Mutating a nanobody against a bacterial SnoaL-like domain-containing protein

The target, a bacterial SnoaL-like domain-containing protein: MKNNLLFMTFLLTSILSSCKQEPKPDPAIELGRTNAEMTSKVHDLFSKNQFDECTKYATPNVQIVAHSMGASFNGQEEFLNFMAGFKQAFPDMVITHNNILGIGEKVAVEFTAIGTHTGPLQTPNGAIPASGKKVELKVSEFWEWKDGKISKITNYQDAVSLLRQIGAM

The starting nanobody: QVQLVESGGGLVQAGGSLRLSCAASGSTISNHSVGWYRQAPGKQRELVAAIAPIGVTLYADSVKGRFTISRDNAKNTVYLQMNSLKPGDTAVYYCNLKKIMFGGKEDYWGQGTQVTVSS

Structure prediction before any mutation:
């Protein structure tokens, strides 16, 4: 009879001693998760046409490297205008994220931007007039965060596909 | 051939107001972003306010609630209303006209107008 009480006490002690403590995440993984969430939030602000709110997440000297546009943009005004330029041509454009990967200060994101070509798309050879066509633009970006602020965005988009979808190629 | 001419600068007491104007020629401004930048001696040029073609505005935190940017496309002119001026607002103010395009950008600057705020 007393052996059953001792056996139960031993089992309870063993269960408590084997209670797992989950390892704490690597600081770079935790920071990357935070920066990935903030990247997604800034994209959602873009989708809502809140460009001034987007710029609050950027350093004063933020750099945007837009390889498909053959240009880079520097500072908060040019960052706002990079975003607003897309919304001039595609006022209803909305971002849906396919993949977001963050580690440390870096975020890699893949997304689809869906909109309708109802405004002019400005080019050095003149504006491409609204085609009325719905577009699905595939985009990848690499974001660099510094002390909770965007320091750099490198942007790649399928420009040939975009131009074909609006009838400009 | 795009030219920007700033006006409306001058000397003003702290707490006073000024209205800067930027008249554009050689292009209409309807498809441009217009910015006001300022540079104090020994400082880097900094953004004060901007207004995009679609009407979205941006203000530096130091001027928010005191300065208002606006545009009049019929007059091809942009304005900066500066209220509650402080000595720290003393600078040369530059008008800037930008066009962000698929495949490039345009960037034009005025000559600047001096604003001096005395205590």
């Amino acid at each position: 009879m007393k052996n059953n009480l001792l056996f139960m006490t031993f089992l309870l002690t063993s269960i408590l001693s084997s209670c797992k403590q989950e390892p704490k995440p690597d600081p770079a993984i935790e920071l990357g998760r935070t920066n990935a969430e903030m990247t997604s939030k800034v994209h959602d602000l873009f989708s809502k046409n809140q460009f001034d709110e987007c710029t609050k997440y950027a350093t004063p000297n933020v750099q945007i490297v837009a390889h498909s546009m053959g240009a880079s943009f520097n500072g908060q005004e040019e960052f706002l205008n990079f975003m607003a330029g897309f919304k001039q041509a595609f006022p209803d454009m909305v971002i849906t994220h396919n993949n977001i990967l963050g580690i440390g200060e870096k975020v890699a994101v893949e997304f689809t931007a869906i909109g309708t070509h109802t405004g002019p798309l400005q080019t050095p050879n003149g504006a491409i007039p609204a085609s009325g066509k719905k577009v699905e633009l595939k985009v990848s970006e690499f974001w660099e965060w510094k002390d909770g602020k965007i320091s750099k965005i490198t942007n790649y988009q399928d420009a040939v596909s975009l131009l074909r979808q609006i009838g400009a190629m | 051939q795009v030219q920007l001419v700033e006006s409306g600068g001058g000397l003003v007491q702290a707490g006073g107001s000024l209205r800067l104007s930027c008249a554009a020629s050689g292009s209409t401004i309807s498809n441009h972003s217009v910015g006001w930048y300022r540079q104090a001696p020994g400082k880097q040029r900094e953004l004060v306010a901007a207004i995009a073609p679609i009407g979205v505005t941006l203000y530096a935190d130091s001027v928010k609630g005191r300065f208002t940017i606006s545009r009049d496309n019929a007059k091809n002119t942009v304005y900066l209303q500066m209220n509650s001026l402080k000595p720290g607002d003393t600078a040369v103010y530059y008008c800037n006209l930008k066009k962000i395009m698929f495949g490039g950008k345009e960037d034009y600057w005025g000559q600047g107008t001096q604003v001096t705020v005395s205590s």

Numbering is sequential along each chain, with no antibody scheme applied. The site centres on the target helix running from Gln76 to Gln88, which faces the nanobody's CDR1, CDR2 and part of its framework. CDR3 reaches across to target Met69, the strand at Ser72 and Phe73, and the loop from Leu121 to Pro124.

Nothing here is measured in a lab: the structures and the effects of mutations are all computed. The starting nanobody is the first running best.

1. The first round is Phe102Leu/Gly103Leu, in CDR3. Phe102 lies against target Met69, Leu121, Ala159 and Leu163 and shares a backbone hydrogen bond with Gln122, while Gly103 only grazes Met69 and Pro124. Provided both mutations are present, the binder's hold is predicted to tighten, and this becomes the running best. Leu102 keeps the backbone bond and still touches target Leu121 and Leu163, and Leu103 now rests on Pro124. Covering that proline may help, but CDR1 also gains contacts, and neither mutation is tested alone.

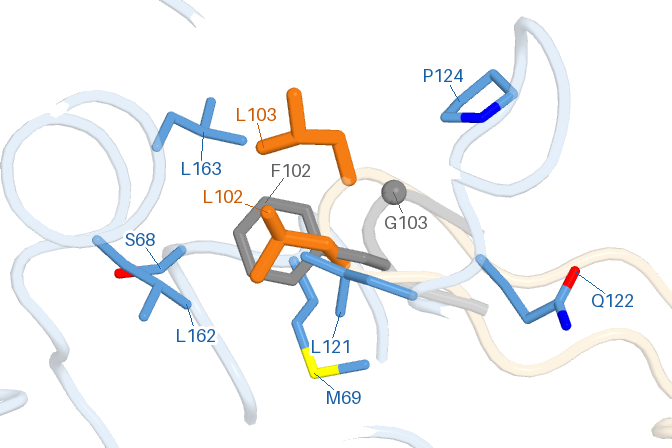
Phe102Leu/Gly103Leu near target Met69, Leu121, Pro124 and Leu163, with old side chains gray, new ones orange and target residues blue. In every panel, a dashed line is a polar contact in that particular model; some don't hold up in repeat predictions, and the text doesn't count them.

2. In Ala52Ser/Ile100Leu, the CDR2 alanine scarcely reaches target Leu80 and Asn81, while the CDR3 isoleucine sits on Phe73 and Asn81. When it comes to this pair, predicted binding gets far worse, and it is dropped. Ser52 stays peripheral, and Leu100 keeps the old partners and adds target Phe82. These contacts do not explain so large a loss.

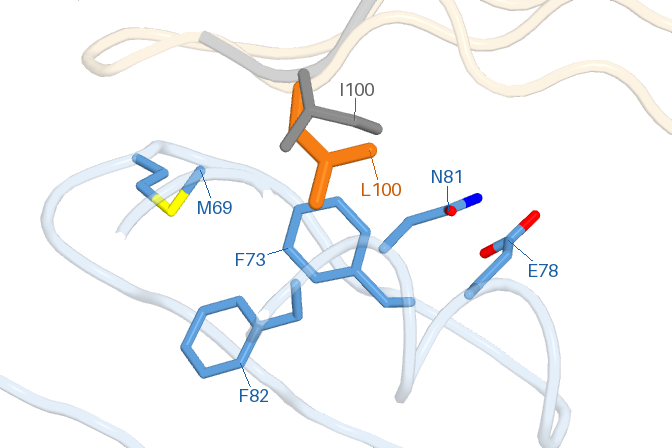
Ile100Leu beside target Phe73, Asn81 and Phe82.

3. Lys105Asn replaces a CDR3 lysine that lies along target Ala71 and Phe73, hydrogen bonds to the Ser72 backbone and forms a salt bridge with Glu78. The computed verdict against this target is strongly unfavorable, so the lysine stays. The mutant cannot be placed reliably, which leaves no new contacts to read. Asparagine is probably too short to span the strand and helix, and it has no charge to offer the glutamate.

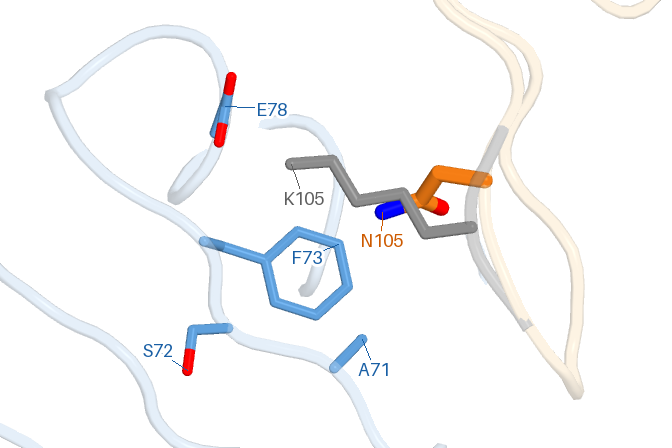
Lys105Asn with target Ala71, Ser72, Phe73 and Glu78.

4. Leu102Val shortens the CDR3 residue that touches target Leu121 and Leu163 and pairs with the Gln122 backbone. Our calculations indicate that it is roughly neutral toward complex formation, and the running best keeps leucine. Val102 trades target Leu163 for Thr123 and retains the rest. The exact shape of this hydrophobic side chain seems to matter little while the backbone bond holds.

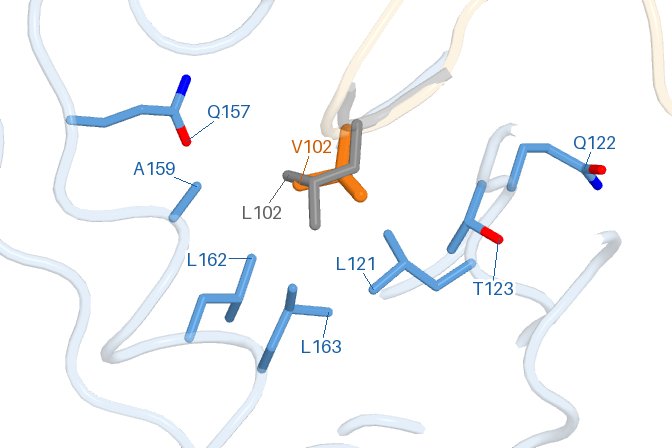
Leu102Val among target Leu121, Gln122, Thr123 and Leu163.

5. Leu102Asn/Gly104Tyr changes the same leucine along with a CDR3 glycine whose backbone bonds to that of target Met69. The pair probably leaves the binder, as modelled, binding far less tightly, and it is set aside. The pose shifts: Asn102 loses its hold on the target loop and merely brushes Asn81, while Tyr104 lies on Pro124 and bonds to its backbone. Losing both original backbone bonds suggests that CDR3 has come unseated.

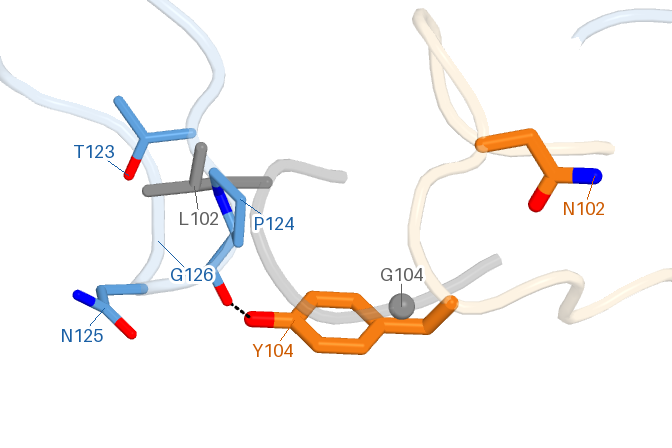
Leu102Asn/Gly104Tyr near target Thr123, Pro124 and Asn125, with the old binder laid onto the new pose.

6. Ile54Met alters a CDR2 residue that contacts target Phe51, Ala84 and Gln88. Provided methionine is there, the hold is expected to tighten, and the mutation joins the running best. Met54 keeps target Phe51 and Gln88 and exchanges Ala84 for Lys87, while binder Pro53 and Ile100 both settle against target Gly85. The longer, unbranched side chain may let the nanobody sit closer to the helix.

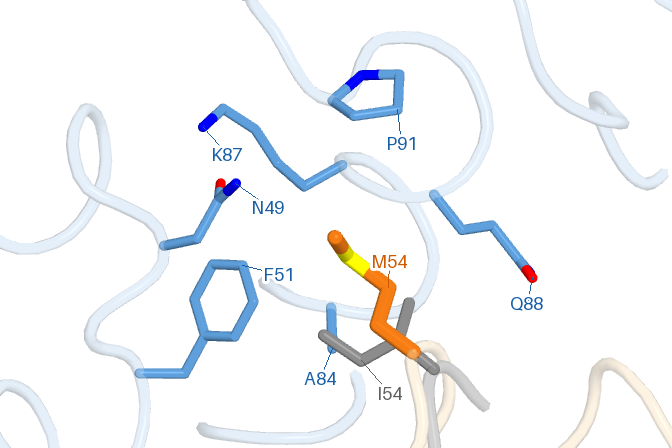
Ile54Met with target Phe51, Ala84, Lys87 and Gln88.

7. Gly104Tyr now comes alone, at the glycine that bonds to the target's Met69 backbone. As for this single mutation, modelled binding gets much worse, and glycine stays. The tyrosine only skims target Met69 and Pro124, the backbone bond is gone, and binder Leu103 comes off the proline. The loop probably needs glycine's small size or conformational freedom to make that bond.

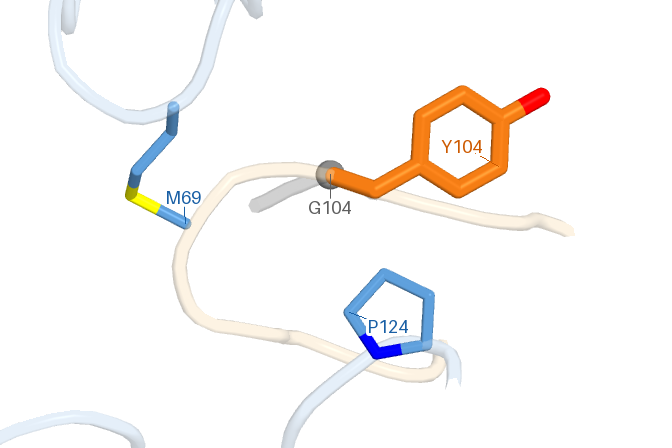
Gly104Tyr beside target Met69 and Pro124.

8. Next is Val56Leu/Leu102Arg. In the running best, CDR2's Val56 touches target Leu80, and Leu102 touches target Leu163 and bonds to Gln122. The prediction for this pair is highly unfavorable, and neither is kept. Leu56 moves to target Phe51, while Arg102 keeps the backbone bond but swaps Leu163 for hydrogen bonds to Ser68 and Gln157. Those bonds may not repay the cost of putting a charge in a largely nonpolar pocket, though position 56 could also be responsible.

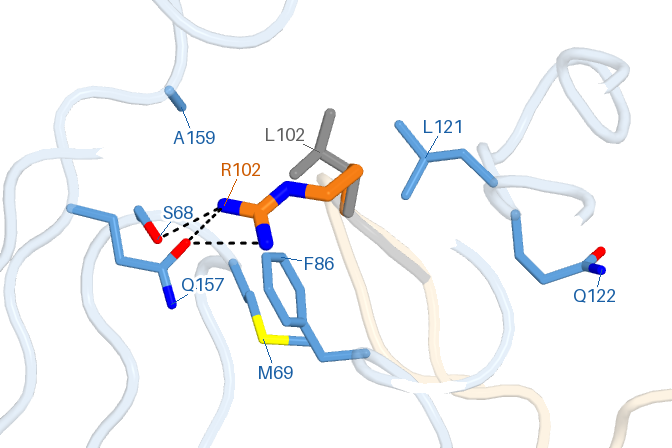
Leu102Arg among target Ser68, Met69, Gln122 and Gln157.

9. Ser33Asp/Ile100Glu introduces two acids. Ser33, in CDR1, hydrogen bonds to target Glu77 and Asn81, and Ile100 covers target Phe73, Asn81 and Gly85. Our calculations indicate that the pair strongly disfavors complex formation, so the running best stands. No dependable binding arrangement emerges. Repulsion from target Glu77 and Glu78 is a plausible cause, as is burying a carboxylate against Phe73.

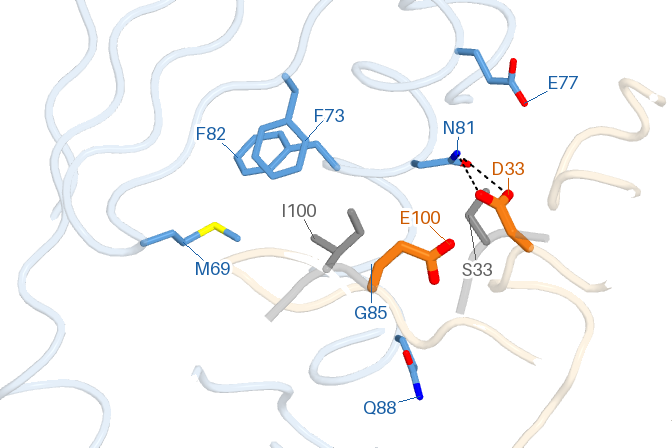
Ser33Asp/Ile100Glu with target Phe73, Glu77, Asn81 and Gly85.

10. Ser33Leu/Lys105Leu replaces that same serine and the lysine that links target Ser72 and Glu78. Going by the prediction, it leaves the binder attached much less tightly, and it is discarded. Leu33 still touches target Glu77 and Asn81, and Leu105 still lies on Ala71 and Phe73, but their hydrogen bonds and the salt bridge vanish. Nonpolar contact apparently cannot stand in for that polar set.

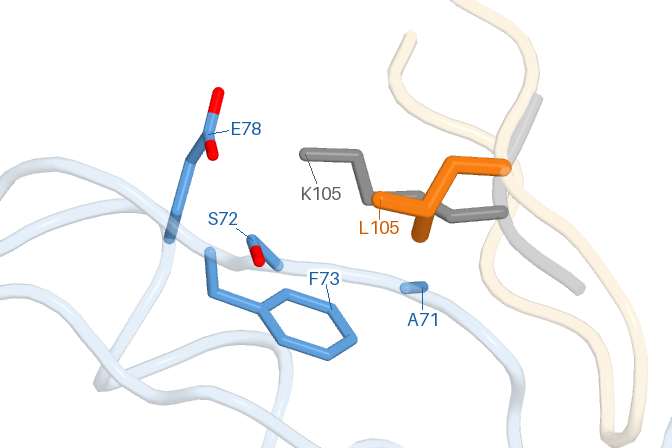
Lys105Leu alongside target Ala71, Ser72, Phe73 and Glu78.

11. Ile100Ala/Leu103Val shortens two CDR3 side chains, the first on target Phe73, Asn81 and Gly85, the second on Pro124. With both present, the hold is predicted to loosen sharply, and neither is carried forward. Val103 still reaches the proline, but Ala100 loses its packing and only grazes target Gln122. A gap at position 100 is the likelier cause, although this round cannot separate the two.

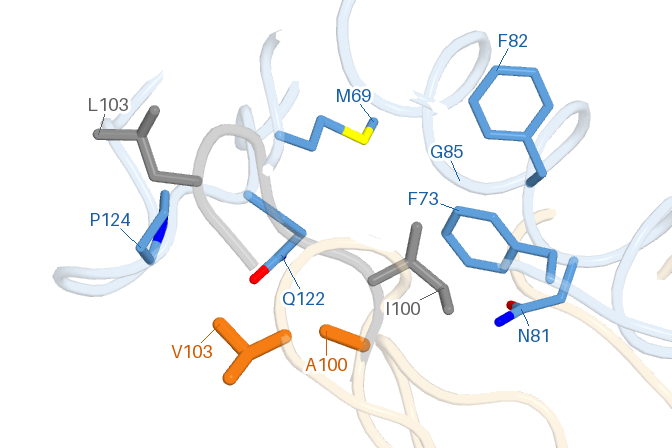
Ile100Ala/Leu103Val with target Phe73, Asn81, Gly85 and Pro124.

12. In Ser30Ala/Leu58Met, the CDR1 serine has no consistent target contact, and the CDR2 leucine touches target Glu77. When it comes to these mutations, predicted binding gets better, and both enter the running best. Ala30 remains uninvolved, whereas Met58 spreads over target Thr55, Gln76, Glu77 and Leu80. Binder Ala52 also meets target Leu80, though binder Lys98 loses its salt bridge to Glu78. The flexible methionine's broader fit is a reasonable explanation, but it is not tested alone.

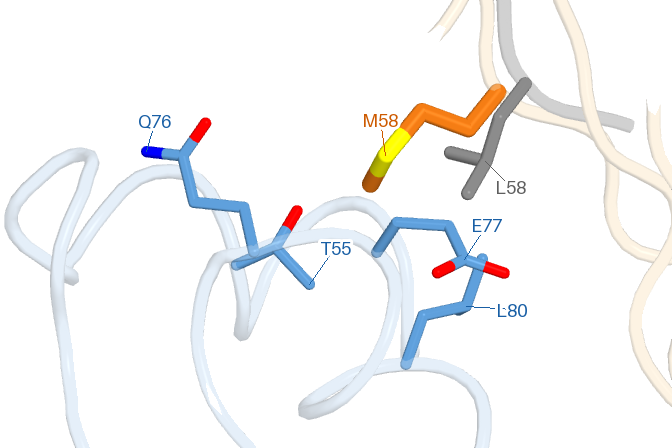
Leu58Met among target Thr55, Gln76, Glu77 and Leu80.

13. Met54Ile/Met101Arg changes two methionines. Met54 by now contacts target Asn49, Phe51, Lys87, Gln88 and Pro91, and CDR3's Met101 lies along target Gln122, Thr123 and Pro124. The computed effect is very unfavorable, so both methionines stay. Ile54 returns to its smaller footprint on target Phe51, Ala84 and Gln88, while Arg101 keeps the same neighbours. Undoing round 6 probably accounts for part of the loss, and the new charge may add to it.

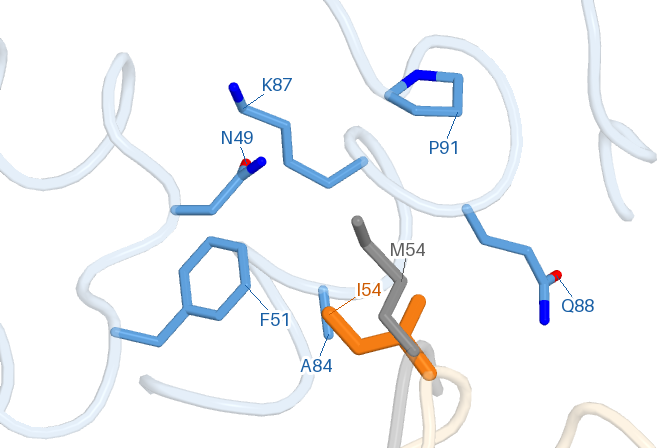
Met54Ile near target Asn49, Phe51, Lys87, Gln88 and Pro91.

14. Asn31Leu/Gly104Phe pairs a CDR1 change with another at the glycine bonded to target Met69. Asn31 touches target Pro120 and bonds through its backbone to Gln88. Our calculations indicate that complex formation is heavily disfavored, and the pair is dropped. Leu31 keeps its backbone bond, but Phe104 rests on target Pro124 and loses the Met69 bond. This echoes round 7, so replacing the glycine may be explanation enough.

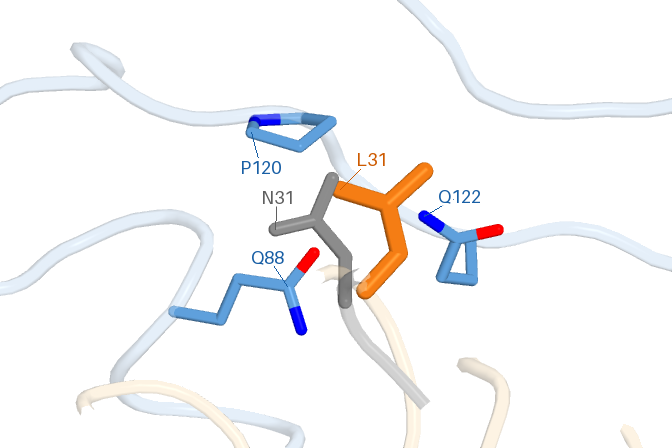
Asn31Leu with target Gln88, Pro120 and Gln122.

15. In Ser33Asn/Leu103Val, the serine touches and hydrogen bonds to target Asn81, and the leucine covers target Pro124. The pair is expected to leave the binder binding far less tightly, and the running best is unchanged. Both new residues keep those interactions, so their own contacts do not explain the result. Binder Ala52 and Pro53 do lose contacts with the target helix, hinting that the larger Asn33 nudges CDR2 away.

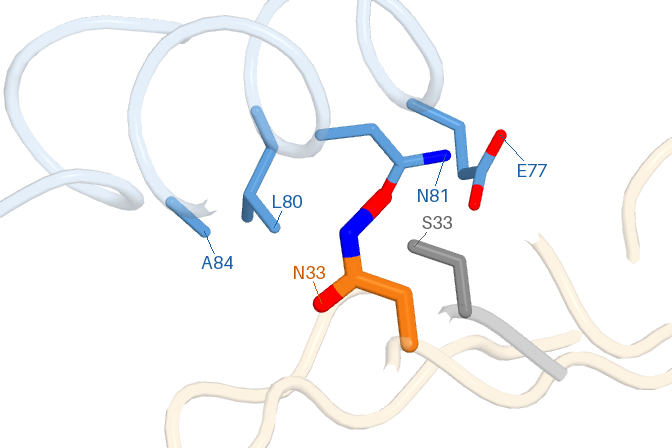
Ser33Asn beside target Glu77, Leu80, Asn81 and Ala84.

The best design overall comes from round 12 and carries Ser30Ala/Ile54Met/Leu58Met/Phe102Leu/Gly103Leu. It is predicted to bind far better than the start, with a confidently modelled interface.

Its sequence: QVQLVESGGGLVQAGGSLRLSCAASGSTIANHSVGWYRQAPGKQRELVAAIAPMGVTMYADSVKGRFTISRDNAKNTVYLQMNSLKPGDTAVYYCNLKKIMLLGKEDYWGQGTQVTVSS

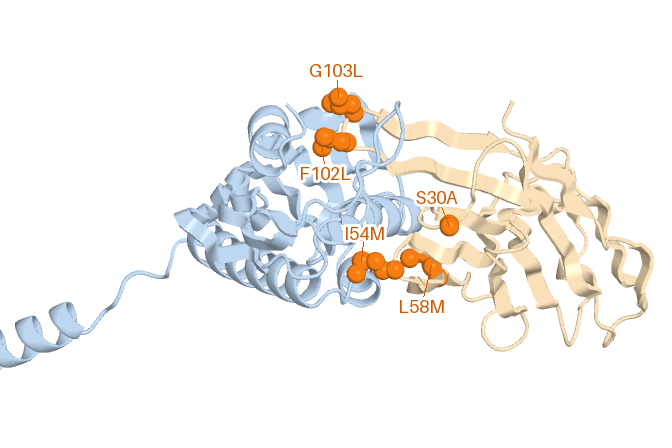
The final complex, with the target pale blue, the binder pale orange and the side chains that differ from the start as orange spheres.

Against this target, the predictions favor a CDR3 held by backbone hydrogen bonds, from binder position 102 to target Gln122 and from binder Gly104 to target Met69. Binder Lys105 adds a long, positive side chain that reaches target Ser72 and Glu78. Around these anchors they favor hydrophobic residues: isoleucine at 100, leucine or valine at 102, and Met101 and Leu103 over target Pro124. On the helical face they favor methionine at binder position 54, probably methionine at 58, and a small polar serine at 33 facing target Asn81.

The clearest things to avoid are an aromatic residue at binder position 104 and a short, neutral replacement for Lys105. Paired mutations also argue, less directly, against acids near target Glu77 and Glu78, a larger residue at 33, a smaller one at 100, and polar or charged side chains at 102.